# Variants of a minibinder against a bacterial metal-sulfur cluster assembly factor

The binder covers a surface made mostly of loops on its target, a bacterial metal-sulfur cluster assembly factor. Threonines and exposed backbone offer hydrogen bonds there, while methionine, leucine, proline and isoleucine side chains offer nonpolar packing.

Target sequence: MDDAEIGTSDVRDAASTATATDTTTAPAPTTGDAPVGKEAVLEALRNVYDPELGINIVDLGLVYEVEIGADGGVDITYSLTTMGCPIGPMIEDQMRQFLAPVPGVGEVRPEMVLRPPWSPEMMSDEAKAALGIF

The starting design has 68 residues and meets this surface with two helices and the loop between them.

Starting sequence: SAALSARFERRYRRADRDFVRRMERAESEREFFRLERLAWRDLMVYIEFKRTGDAARALRELRRILAE

Nothing here is measured in an experiment: structures and effects on binding are all computed. Each variant is made from, and compared with, the best design so far, called the reference.

## The second helix and the target's threonine loop

Mutating binder Glu36 to Ile makes computed binding go down sharply. In the reference, this second-helix glutamate lies against target Thr82 and Met83, hydrogen bonding to the threonine and to the methionine's backbone. The variant has no reliable pose, plausibly because a hydrocarbon side chain cannot replace those bonds. Glu36 stays.

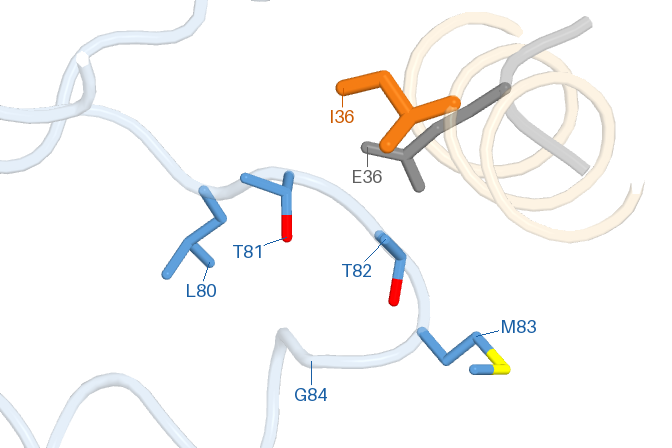
Binder Glu36 to Ile near target Thr81, Thr82 and Met83, with the old side chain gray, the new one orange and target residues blue. Each close-up shows one of several predicted models, with close polar atoms joined by dashes; only those that persist from model to model count as bonds in the text.

## Positions along both helices

With Asp16 to Tyr, in the first helix, the binder is predicted to bind more tightly. The aspartate sits close to target Glu121, another negative charge, whereas the tyrosine rests on target Ser119 and Pro120. Relief of that repulsion is a likely cause. This variant becomes the reference.

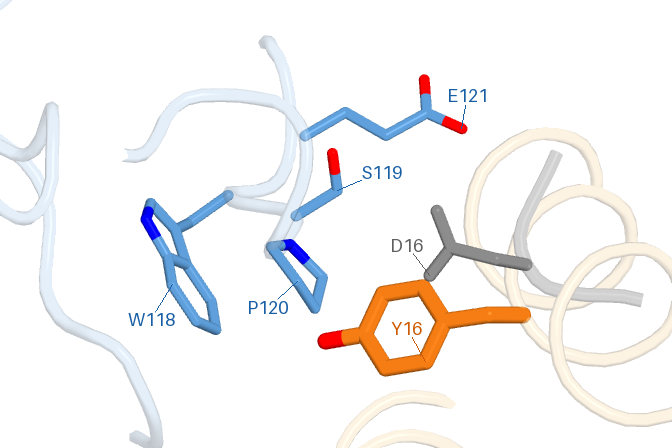
Binder Asp16 to Tyr beside target Ser119, Pro120 and Glu121.

Predicted affinity is higher when binder Trp40 changes to Phe. Both rings reach from the second helix to target Glu52, Leu53, Thr81 and Thr82, and binder Lys50 loses its contact with target Gly132. The smaller ring may fit more comfortably, but the contacts do not explain the gain. Phe40 is carried forward.

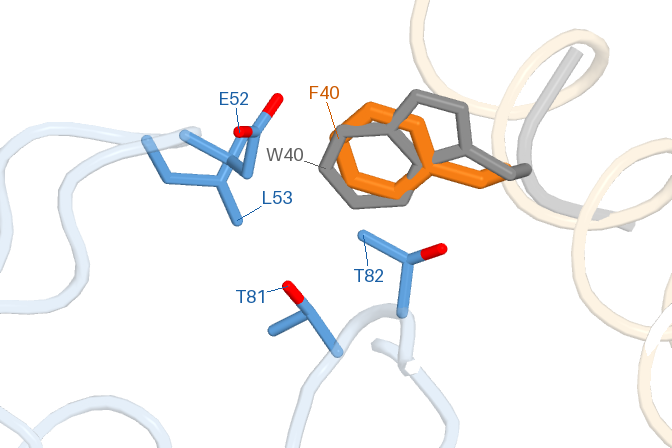
Binder Trp40 to Phe among target Glu52, Leu53, Thr81 and Thr82.

A binder combining Phe8 to Tyr, Phe33 to Val and Glu36 to Asn outperforms the reference in silico. Position 8 has no lasting target contact in either form. Binder Val33 keeps target Met83 but gives up Leu114, while binder Phe32 gains contact with that methionine. Asn36 retains the glutamate's packing and its bond to the target Met83 backbone, and adds hydrogen bonds to target Thr82 and the Thr81 backbone.

A short amide that both donates and accepts hydrogen bonds may suit this loop, although this variant cannot assign credit. All three mutations enter the reference.

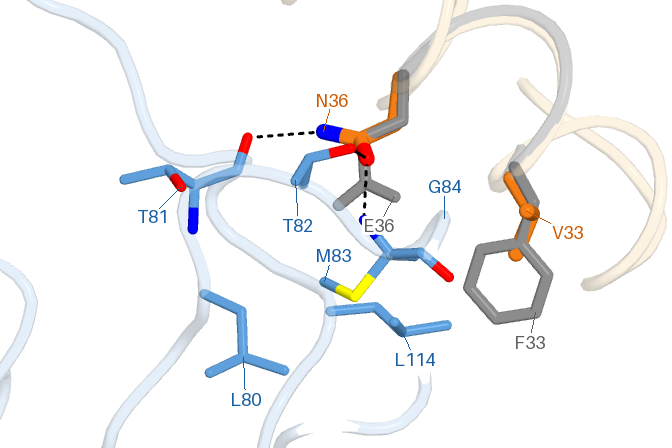
Binder Glu36 to Asn and Phe33 to Val near target Thr81, Thr82, Met83 and Leu114.

Changing binder Leu38 to Lys is expected to hurt binding severely. This second-helix leucine has no persistent contact with the target, yet the variant cannot be placed with confidence. Leucine may support the binder's own fold in a way that a charged side chain cannot. The reference is unchanged.

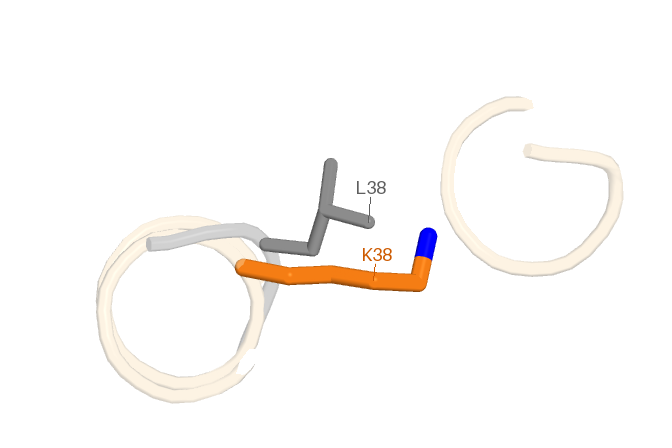
Binder Leu38 to Lys, with no target residue near enough to draw.

Computed binding stays about level for binder Tyr16 to Val. The tyrosine's packing on target Ser119 and Pro120 gives way to glancing contact with those residues and Glu121, while binder Ile47 picks up target Ile133. The ring appears dispensable, but Tyr16 is kept.

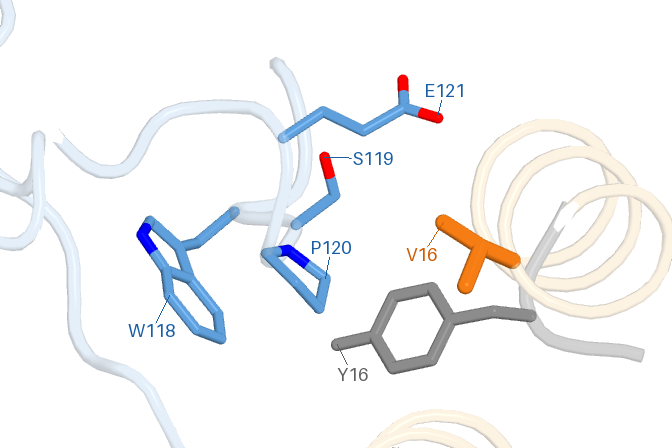
Binder Tyr16 to Val beside target Ser119, Pro120 and Glu121.

The binder with Asn36 to Phe is predicted to bind far more weakly. No dependable pose emerges. A phenyl ring cannot make the asparagine's hydrogen bonds to target Thr81, Thr82 and Met83, and it may also crowd the loop. Asn36 remains.

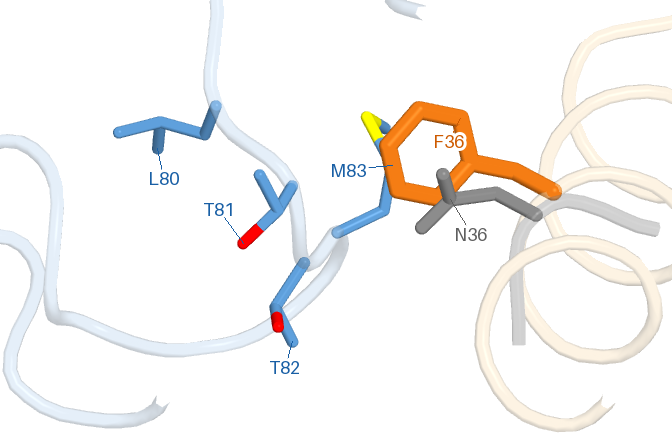
Binder Asn36 to Phe near target Thr81, Thr82 and Met83.

Binder Tyr16 to Ile leaves predicted affinity essentially unchanged. Isoleucine keeps the contact with target Pro120 but not Ser119, which binder Val20 now touches; binder Ile47 also gains target Ile133. A branched nonpolar residue seems to serve as well as a ring. The reference stands.

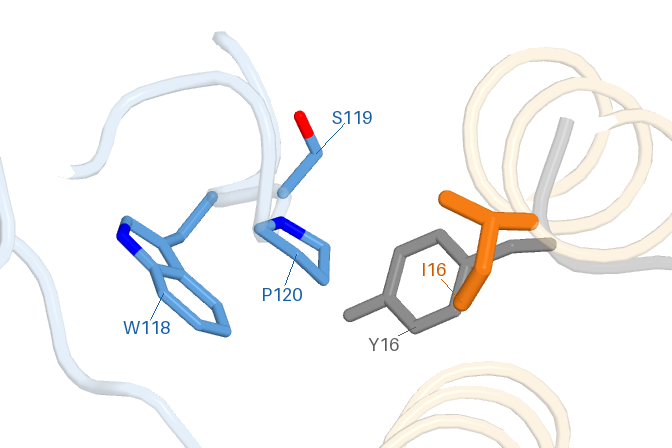
Binder Tyr16 to Ile beside target Trp118, Ser119 and Pro120.

Enlarging binder Tyr16 to Trp gives a variant that roughly ties the reference in silico. The indole reaches target Trp118 as well as Ser119 and Pro120, without evident benefit, so Tyr16 stays. Such tolerance of size suggests that the earlier gain here comes mainly from removing the negative charge.

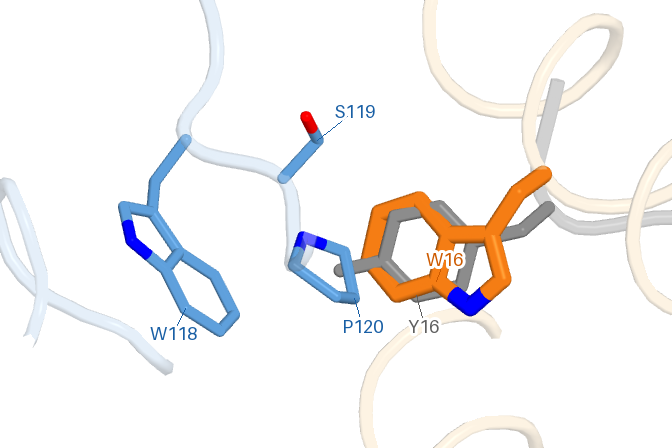
Binder Tyr16 to Trp beside target Trp118, Ser119 and Pro120.

Together, Arg37 to Gln, Phe40 to Met and Tyr46 to Leu in the binder's second helix make computed binding go down steeply. Position 37 trades faint contact with target Thr82 and Gly84 for faint contact with Met83. Met40 keeps only target Leu53 among the ring's partners, and Leu46 still meets target Ile133.

The pose shifts: binder Leu43 gains target Leu53, binder Tyr16 leaves target Ser119, and binder Asn36 loses its hydrogen bond to target Thr82. The ring at 40 may help seat the helix, but no mutation is isolated here. None is kept.

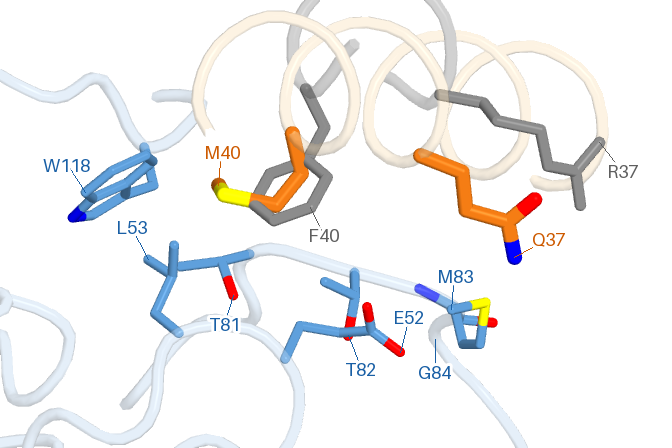
Binder Phe40 to Met and Arg37 to Gln near target Glu52, Leu53, Thr82 and Met83.

## The connecting loop and the target's C-terminal end

Predicted affinity is much lower for binder Ala26 to Gln. The alanine, in the loop between the helices, hydrogen bonds through its backbone to target Arg115, and the variant has no trustworthy pose. A longer side chain may disturb the turn that presents this backbone. Ala26 is retained.

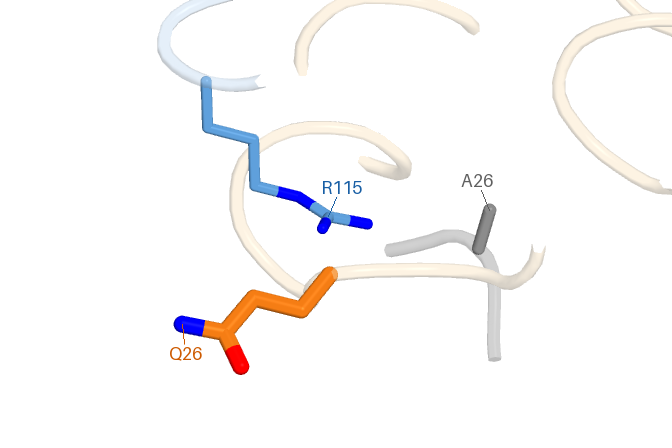
Binder Ala26 to Gln near target Arg115, with the variant laid onto the reference pose.

Binder Ala26 to Asp underperforms in silico. The backbone hydrogen bond to target Arg115 disappears, and aspartate only grazes the arginine despite their opposite charges. Loop geometry seems to matter more here than charge pairing, and the alanine stays.

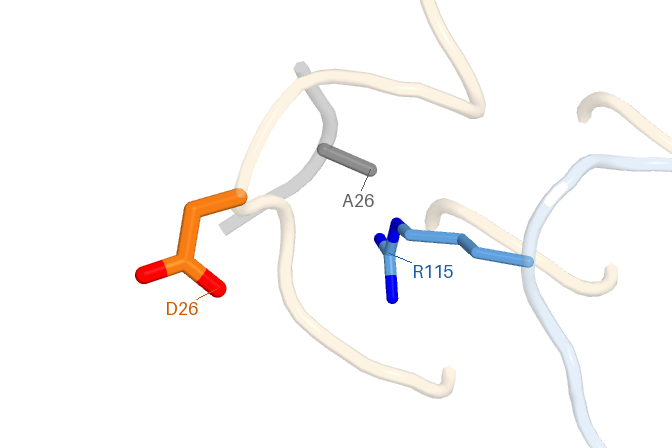
Binder Ala26 to Asp near target Arg115.

Combining Ala26 to Gln, Tyr46 to Ile and Lys50 to Val in the binder is expected to hurt greatly. In the reference, Ala26 bonds to target Arg115 and the other two residues lie against target Ile133; the variant has no convincing placement. Gln26 alone causes a large loss, so little can be inferred about positions 46 and 50. All three mutations are dropped.

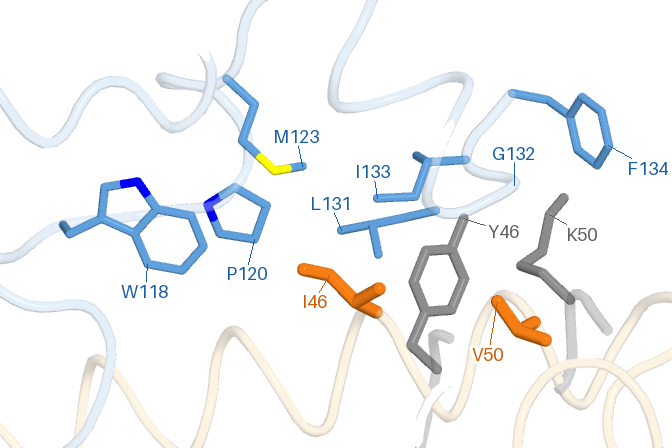
Binder Lys50 to Val and Tyr46 to Ile near target Leu131, Gly132, Ile133 and Phe134.

For binder Lys50 to His, computed binding is about the same. Histidine preserves the contact with target Ile133 and adds Gly132, which suggests that a full positive charge is unnecessary here. The reference keeps Lys50.

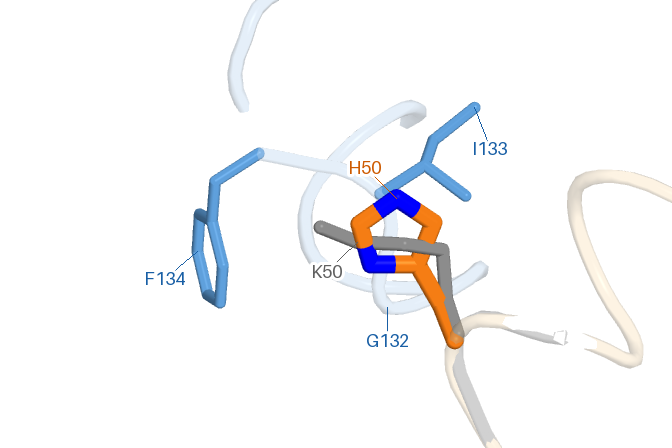
Binder Lys50 to His beside target Gly132, Ile133 and Phe134.

## Around target Met83

A binder carrying Phe32 to Gln, Val33 to Arg and Arg37 to Tyr is predicted to bind much more weakly. In the reference, Phe32 spans target Met83, Leu114, Arg115 and Pro117, Val33 touches target Met83, and Arg37 skims target Thr82 and Gly84. The variant's pose is unreliable. Putting polar side chains on a largely nonpolar patch is a plausible cause, though the individual effects cannot be separated. The variant is set aside.

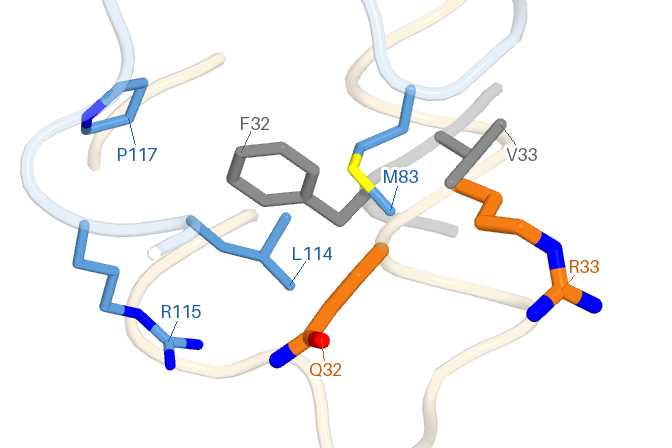
Binder Phe32 to Gln and Val33 to Arg near target Met83, Leu114, Arg115 and Pro117.

Reverting binder Val33 to Phe makes little difference to predicted affinity. The ring touches target Met83 and regains Leu114, while binder Phe32 loses the methionine. Val33 stays, but it probably contributes little to the earlier three-mutation gain. Asn36 is the likelier source, although Tyr8 is not tested alone.

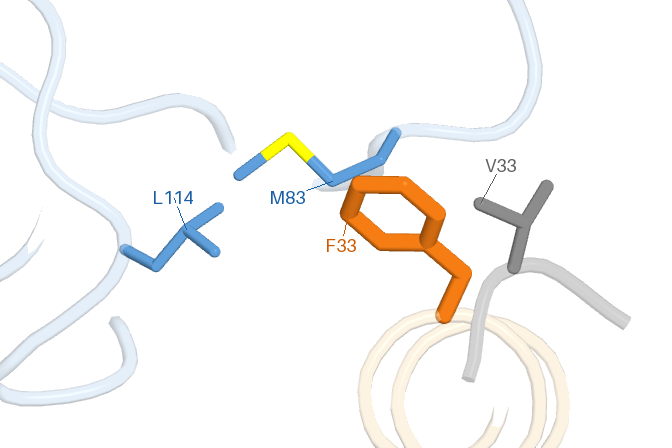
Binder Val33 to Phe beside target Met83 and Leu114.

Computed binding goes far down with binder Asn36 to Tyr. No credible pose replaces the one in which asparagine bonds to target Thr81, Thr82 and Met83. Tyrosine can hydrogen bond, but its hydroxyl probably sits too far out on a bulky ring to substitute. The mutation is rejected.

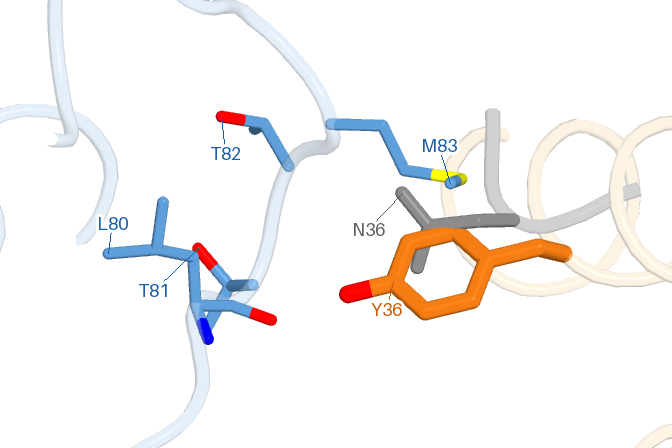
Binder Asn36 to Tyr near target Thr81, Thr82 and Met83.

Binder Asn36 to Trp underperforms by a wide margin in silico. Tryptophan spreads over target Leu80, Thr81, Thr82, Met83 and Leu114 and bonds to the Thr81 backbone, but the bonds to Thr82 and Met83 are gone. Binder Val20, Phe32 and Lys50 also lose target Pro117, Met83 and Ile133, respectively. Extra local packing apparently comes at the expense of the wider fit, and Asn36 is kept.

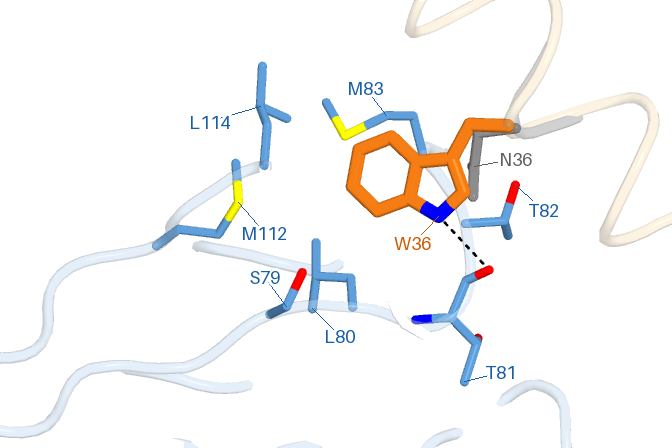
Binder Asn36 to Trp among target Leu80, Thr81, Thr82, Met83 and Leu114.

## The rim near target Pro120

Predicted affinity is far lower after changing binder Tyr12 to Leu. This first-helix tyrosine only brushes target Pro120, and leucine makes no lasting contact. Farther away, binder Val20 loses target Pro117 and binder Lys50 loses target Ile133. The local contact hardly explains so large an effect; the ring may help position the helices. Tyr12 stays.

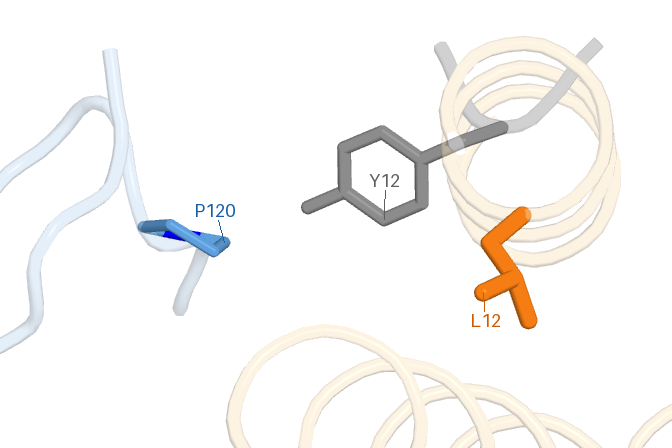
Binder Tyr12 to Leu near target Pro120.

## The whole interface

The best design in the series carries Phe8 to Tyr, Asp16 to Tyr, Phe33 to Val, Glu36 to Asn and Trp40 to Phe. It is predicted to bind far more tightly than the start, and its interface is modelled with confidence.

Final sequence: SAALSARYERRYRRAYRDFVRRMERAESEREFVRLNRLAFRDLMVYIEFKRTGDAARALRELRRILAE

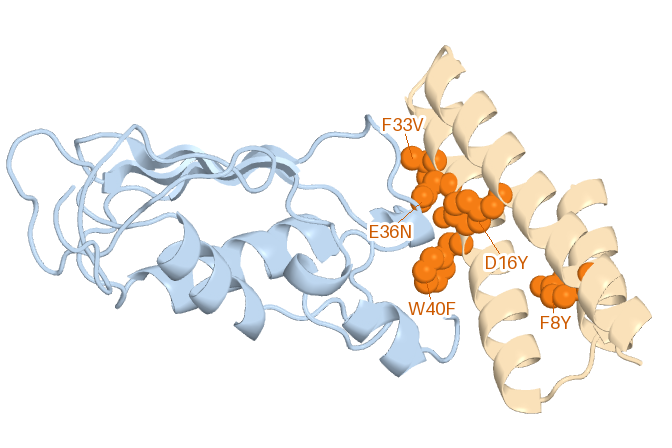
The final complex, with the target pale blue, the binder pale orange and side chains that differ from the start as orange spheres.

The predictions favor a compact polar residue at binder position 36, with Asn bonding to target Thr82 and the backbone on either side. Around it they favor nonpolar packing: Phe40 against target Leu53 and the threonines, Phe32 across target Met83, Leu114 and Pro117, and Val or Phe at 33. Binder Met23, Glu24 and Ala26 hold target Arg115 through backbone hydrogen bonds, with small alanine preferred at 26.

Binder position 16 accepts uncharged side chains from Val to Trp, and position 50 accepts Lys or His. Binder Val20, Leu43, Tyr46 and Ile47 extend the packing over target Pro117, Trp118, Pro120, Leu131 and Ile133, though none is varied alone.

The predictions disfavor a negative charge next to target Glu121, Ile or aromatic rings at binder position 36, and Gln or Asp at 26. They also favor keeping binder Tyr12 and Leu38, which appear to matter despite having little or no contact with the target.